# A Helical Minibinder for Cytochrome c

The target is cytochrome c from Bacteroidota.

Target sequence: MITGTLLAAIAGLAWAPAQDKKLEESKARGKELYAELCITCHLADGKGMAGAIPPLAGSNYFLKNPAKAIQAIKYGLNDPIKVNGVEYSTPMAAQNISDEEIADVTTYILNTWGNKGKLITVKDVEKVKK

Starting binder sequence: SLRKKIRRTRGLAEGIEEMKRILRRRMERVVREGRGDAAERMENLANQLEVVKMMLRVQKRRVRALEEELARQ

Here is the predicted structure of the unmutated complex.
Amino acid sequence: MITGTLLAAIAGLAWAPAQDKKLEESKARGKELYAELCITCHLADGKGMAGAIPPLAGSNYFLKNPAKAIQAIKYGLNDPIKVNGVEYSTPMAAQNISDEEIADVTTYILNTWGNKGKLITVKDVEKVKK
Amino acid sequence: SLRKKIRRTRGLAEGIEEMKRILRRRMERVVREGRGDAAERMENLANQLEVVKMMLRVQKRRVRALEEELARQ
């Protein structure tokens, strides 16, 4: 039993560095985009502003459906949403950035502040329609 | 580049201006419709508008600071 647990941990560590590198590179590019485009409204800690700007940190709305985050950035968000039991209706304008930049900033959002998401690819962004 | 950053920050400010216009139109609609919950809806929209105005002010200051930095180059 102990030997099997050790082998699983070693195998995970060997695979994890390559996966973590792609994710960390995307997060690093996304962090710069977040600071440039998002931080004024959603703040550095991703908590937004109660009653007006929804949190990204711990957001059940975005973490359960990453396509909703992509859609908001790509096309804007004018409909009310409910985040962690609270309704938010402040409109958000579309960001005029490339699909690669949307993928990177979305990867940052979904994997920062204790959020546990996946790498978002350009193909993930391309699939999202208005 | 500094020019690209200025362009993107101006674009963000333009988006926030659009958010302001949308909120003001919603406030006008609330008045026009005269529903029983109009006072509560107006209070929510006014709070959202004040937050959006603050964000616009911050972005305009950032644009100005970046433009001054560019002028020093």

Every structure and outcome here reflects a computed view of the interface, and none comes from a laboratory measurement.

## The surfaces around target P91 and T40

Is the binder mutant I22→Y + R62→D predicted to retain less affinity than the starting design, which serves as the baseline until a mutant improves on it?

Yes, it retains less. In the baseline, binder I22 rests on target P91 and binder R62 hydrogen-bonds to target T40, but the mutant cannot be placed reliably. Tyrosine may crowd the proline, or aspartate may be too short to replace arginine.

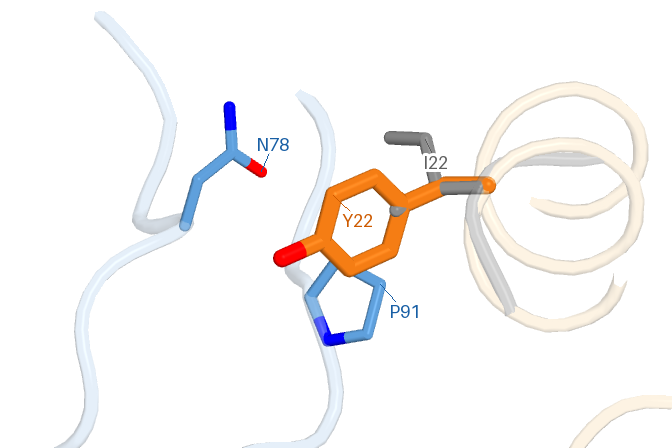
I22→Y is overlaid on the earlier design's pose, with the old side chain gray, the new one orange and target N78 and P91 blue. Each close-up shows one of several predicted models, with close polar atoms joined by dashes; the text follows the consensus of the predictions, so the two can differ.

Would Q48→V + V58→A be a gain or a loss for predicted binding?

A loss. Binder Q48 hydrogen-bonds to target S89 and lies against T90, while binder V58 touches target T40. Valine cannot make that hydrogen bond, and alanine offers less packing surface. Either could explain why the mutant's position is uncertain.

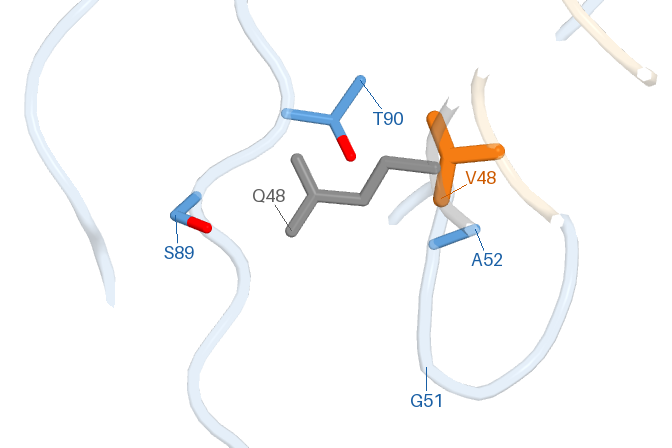
Q48→V is shown with target G51, A52, S89 and T90.

Is any binding penalty expected from V52→A?

Yes, a penalty. Binder V52 only grazes target T90, yet trimming it leaves no dependable bound arrangement. So faint a contact does not explain the result.

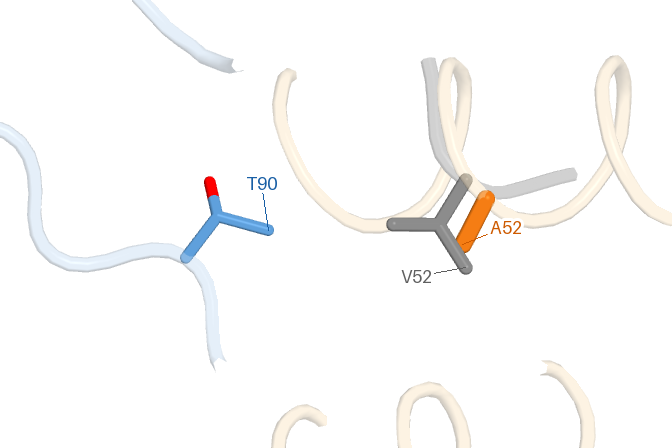
V52→A is shown beside target T90.

Does M19→Y + R26→P bring about stronger predicted binding than the baseline's?

No, modelled binding weakens. Binder M19 nestles against target P91 and M92, and binder R26 hydrogen-bonds to the target backbone at N78 and S89. The mutant has no clear placement. Proline cannot donate those bonds and tends to disrupt helices, while rigid tyrosine may fit less well than flexible methionine.

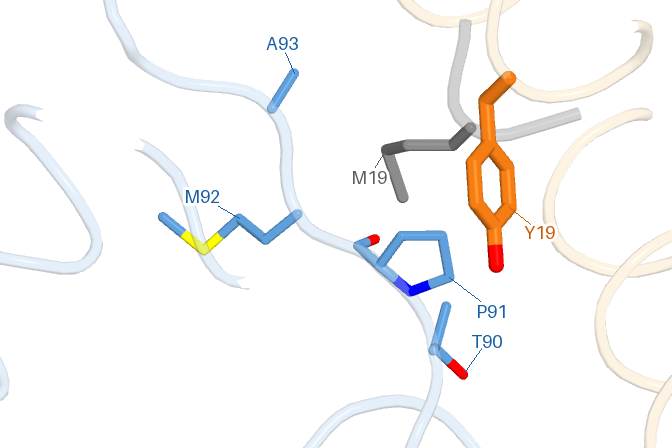
M19→Y is overlaid on the earlier design's pose, near target T90, P91, M92 and A93.

Does Q48→V alone leave less predicted affinity than the baseline has?

Yes, it leaves less, and the docking is again uncertain. The glutamine's hydrogen bond to target S89 and its packing on T90 probably need a long side chain with a polar tip, which valine lacks.

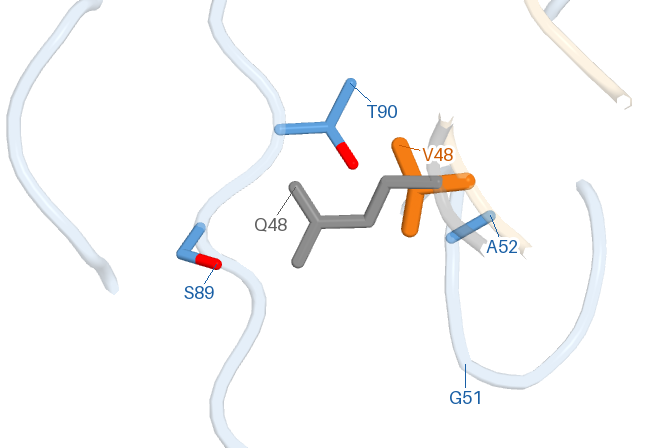
Q48→V appears near target G51, A52, S89 and T90.

## The periphery and the binder's first helix

Would N44→S count as a gain or a loss for computed binding?

A gain, and S44 enters the baseline. Neither asparagine nor serine keeps a consistent contact with the target from this spot on the second helix, so the contacts leave the improvement unexplained.

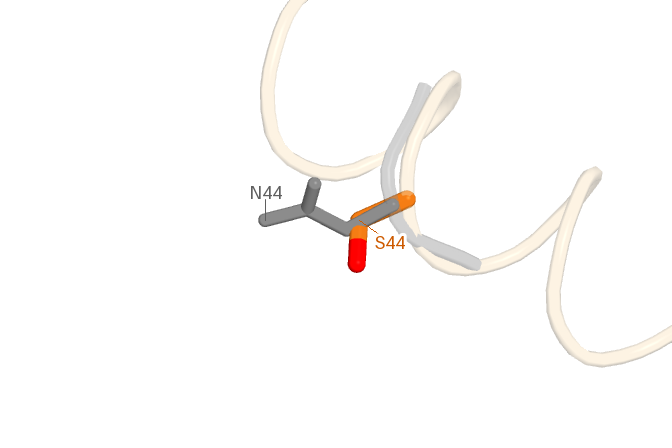
N44→S is shown with no target residue close enough to draw.

Does L23→F carry any predicted binding penalty?

Yes, a large one. Binder L23 sits against target P91, whereas the phenylalanine mutant finds no convincing fit. Both side chains are hydrophobic, which suggests that the ring's size or flat shape is the problem.

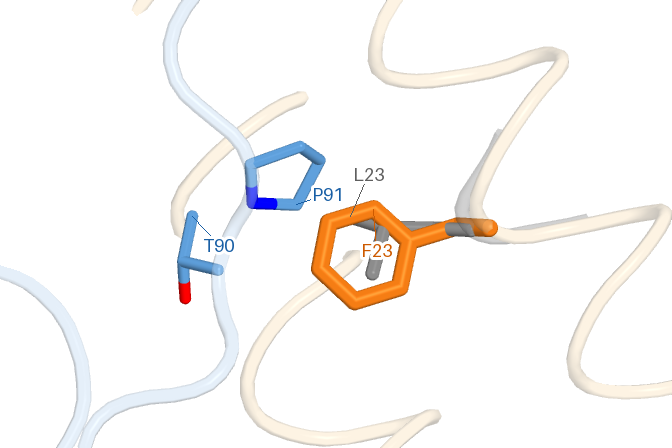
L23→F is shown with target T90 and P91.

Is R8→E expected to produce stronger binding than the baseline's?

No, predicted binding weakens sharply. Binder R8 forms a salt bridge with target E101, and reversing its charge leaves the complex ill-defined. Glutamate would face both E101 and nearby target E36, so repulsion is a likely cause.

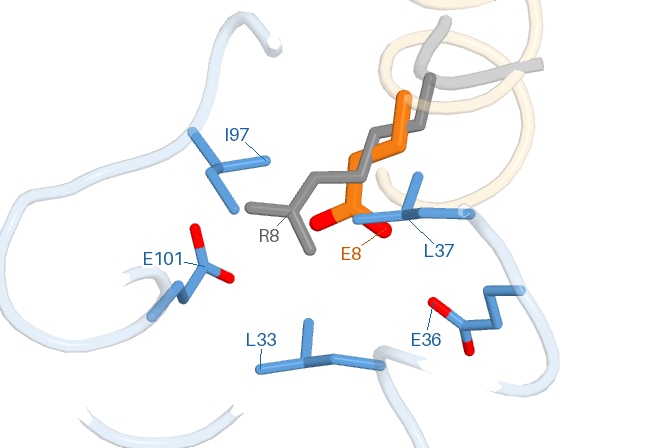
R8→E is shown with target L33, E36, L37, I97 and E101.

Does the L12→Y + R26→E mutant retain less modelled affinity than the baseline?

Yes, far less, and it has no reliable placement. Tyrosine may be too bulky where binder L12 meets target L37. Glutamate also cannot donate the hydrogen bonds that binder R26 offers the backbone of target N78 and S89. The two effects cannot be separated here.

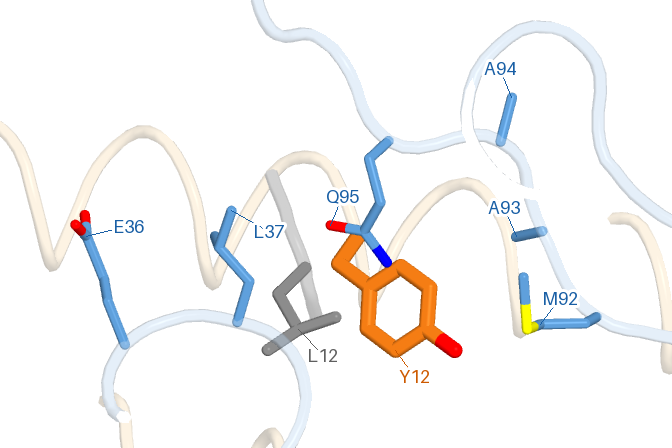
L12→Y is shown with target E36, L37, M92, A93, A94 and Q95.

## The binder's second helix and its neighbors

Would K20→A + V58→I be a predicted gain or loss for binding?

A gain, and both mutations join the baseline. Binder position 20 has no lasting target contact before or after. Binder I58 leans on target T40 as valine does, and binder M55 recovers contacts with target T40 and M49 seen in the starting design. The larger isoleucine may improve local packing, or alanine may steady the first helix, but neither is tested alone.

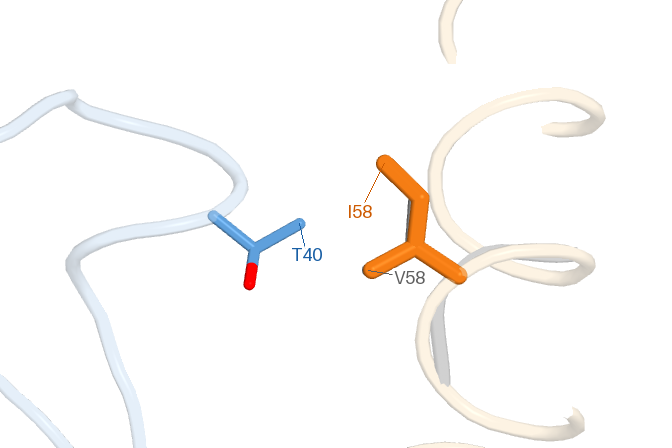
V58→I is shown beside target T40.

Is there any computed binding penalty from K5→S + V51→T?

Yes, a heavy one. Binder K5 merely brushes target E36, while binder V51 tucks against target M49, A52 and I53. The mutant's binding geometry is unresolved. Threonine resembles valine in shape but brings a hydroxyl to a nonpolar patch, which is probably costly. Losing a positive charge near E36 may also contribute.

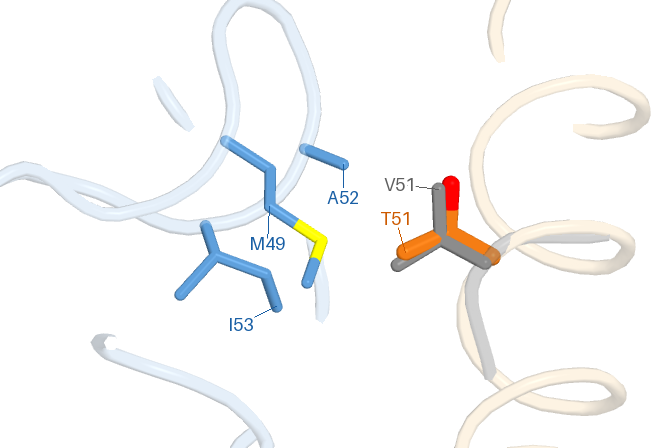
V51→T is shown with target M49, A52 and I53.

Does I22→L + V52→L strengthen predicted binding?

No, it roughly matches the baseline, which stays unchanged. Binder L22 keeps the contact with target P91 and also reaches N78, while binder L52 turns a glancing touch on target T90 into real packing. These conservative swaps seem tolerated together, but added contact need not mean added benefit.

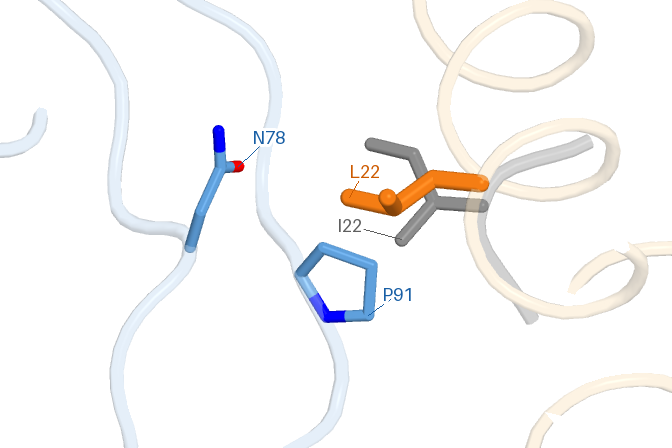
I22→L is shown with target N78 and P91.

## The target loops at N78 and S89 to P91

Is Q48→T + V52→N expected to retain less affinity than the baseline?

Yes, much less. In this baseline, binder Q48 packs against target A52 and T90 and hydrogen-bonds to S89 and T90, including the T90 backbone. Binder V52 just skims target T90. The mutant settles into no trustworthy position. Threonine is polar but probably too short to sustain this network, and asparagine may destabilize the helix.

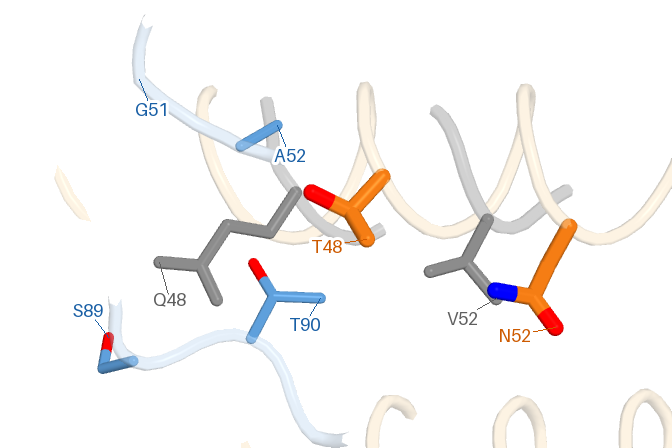
Q48→T + V52→N is shown with target G51, A52, S89 and T90.

Would R26→V mean a gain or a loss in modelled binding?

A large loss. The arginine's hydrogen bonds to the backbone of target N78 and S89 disappear, and valine makes no persistent contact in their place. Binder M19 also loses its contact with target A93, suggesting that the arginine helps seat this stretch of helix.

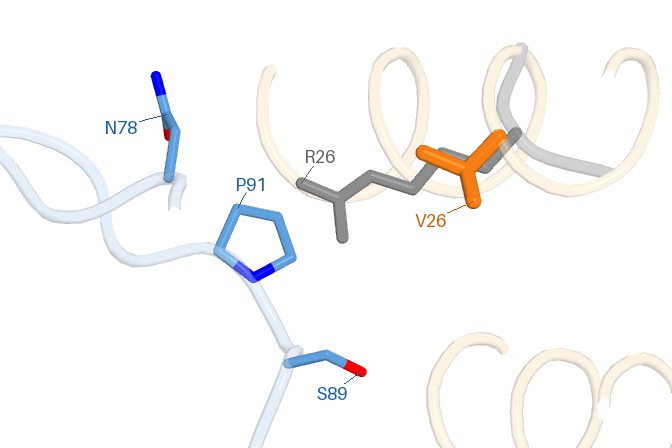
R26→V is shown with target N78, S89 and P91.

Is any binding penalty predicted for I22→F + I58→V?

Yes, a severe one. Binder F22 touches target N78 as well as the original P91, and binder V58 still meets target T40, but binder M55 loses its contact with target M49. The ring may shift the binder, or the return to valine may loosen its packing. This pair does not isolate the cause.

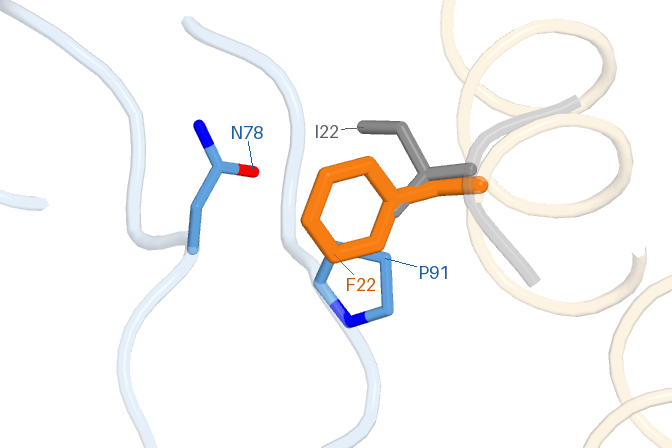
I22→F is shown with target N78 and P91.

Does R26→K bring about stronger computed binding than the baseline's?

No, it weakens. Lysine keeps the positive charge but only brushes target N78, S89 and P91, without the backbone hydrogen bonds. Charge alone appears insufficient: arginine's longer reach and broad hydrogen-bonding head probably matter.

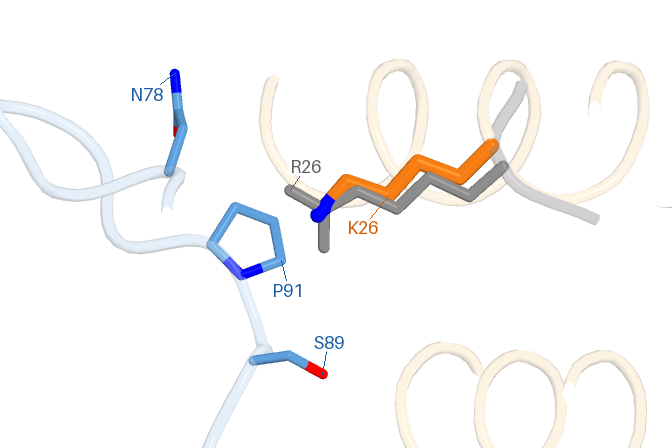
R26→K is shown with target N78, S89 and P91.

Does the L23→N mutant hold less predicted affinity than the baseline?

Yes, far less. Leucine's contact with target P91 gives way to a poorly determined complex. Asparagine is similar in size but polar. Taken with the phenylalanine result, this suggests that the position needs both nonpolar character and a leucine-like shape.

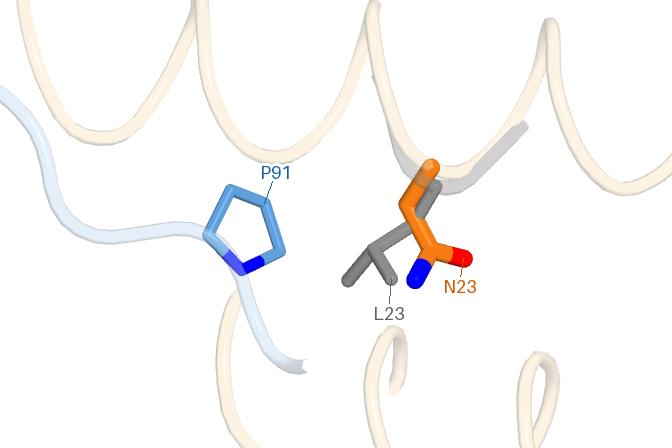
L23→N is shown beside target P91.

## The target's M49 to I53 loop and T40 helix

Would N47→Y + R62→K be a gain or a loss for expected binding?

A gain, and both mutations are carried forward. Binder N47 hardly reaches target A50, whereas Y47 hydrogen-bonds to its backbone and lies across target G51 and A52. At binder position 62, arginine's hydrogen bond, made to the target E36 backbone in this baseline, gives way to one from lysine to target T40.

Small loop residues leave their backbone accessible, which may suit tyrosine's ring and hydroxyl, though lysine could share the credit. The gain comes despite binder M19 losing contact with target A93, and binder M55 with target T40.

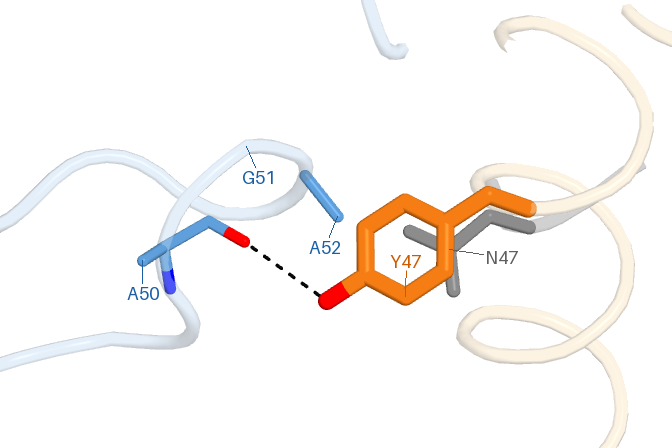
N47→Y is shown with target A50, G51 and A52.

Does M55→A + I58→V incur any modelled binding penalty?

None to speak of, and no bonus either, so the baseline stands. Binder M55 packs against target C41, M49 and I53, while A55 only grazes target T40 and C41. Binder V58 keeps the T40 contact, and binder M19 regains target A93. That may offset the lost packing, or M55 may contribute less than its contacts suggest.

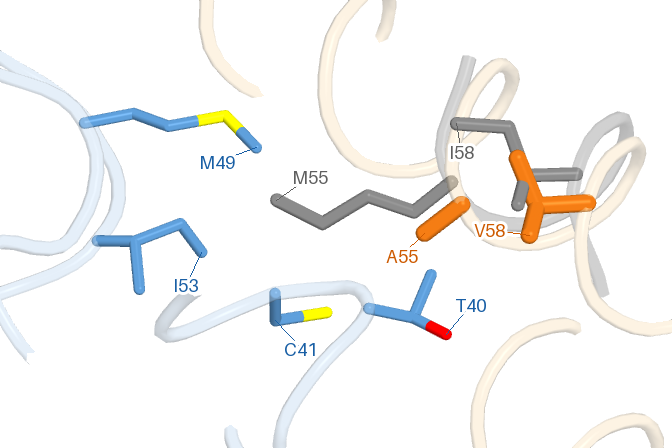
M55→A + I58→V is shown with target T40, C41, M49 and I53.

## The whole interface

The best design carries K20→A + N44→S + N47→Y + V58→I + R62→K. It is predicted to bind far better than the starting design, with a confidently modelled interface.

Final binder sequence: SLRKKIRRTRGLAEGIEEMARILRRRMERVVREGRGDAAERMESLAYQLEVVKMMLRIQKRKVRALEEELARQ

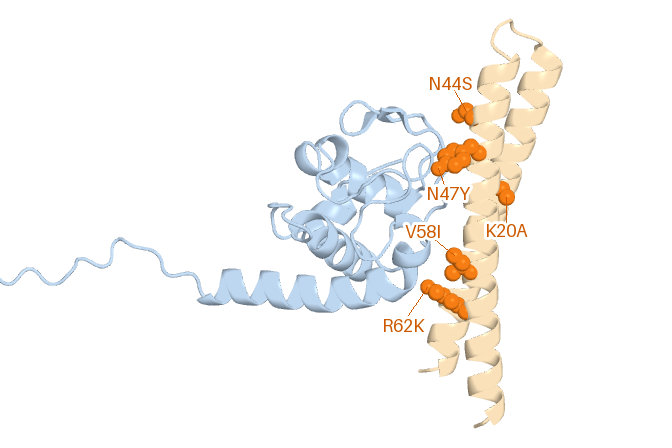
The final complex shows the target in pale blue and the binder in pale orange, with side chains that differ from the start as orange spheres.

On the binder's first helix, the predictions favor arginine at position 8, facing target E36 and E101, and at position 26, reaching the backbone of target N78 and S89. Between them they favor nonpolar, nonaromatic side chains: L12 against target L37, and M19, I22 and L23 around target P91.

On the second helix, they favor Q48 for hydrogen bonds to target S89 and T90, and nonpolar V51 against target M49, A52 and I53. Binder Y47 covers target A50 to A52, while binder I58, Q59 and K62 gather around target T40. Binder M54 and M55 meet target M49, though M55 appears replaceable. Among these interface positions, only 8, 23, 26 and 48 are tested singly, so the other preferences are less certain.

The predictions argue against a negative charge at binder position 8, aromatic or polar replacements at 23, and shorter side chains at 26, 48 or 52, even when a substitute keeps the charge, as lysine does at 26.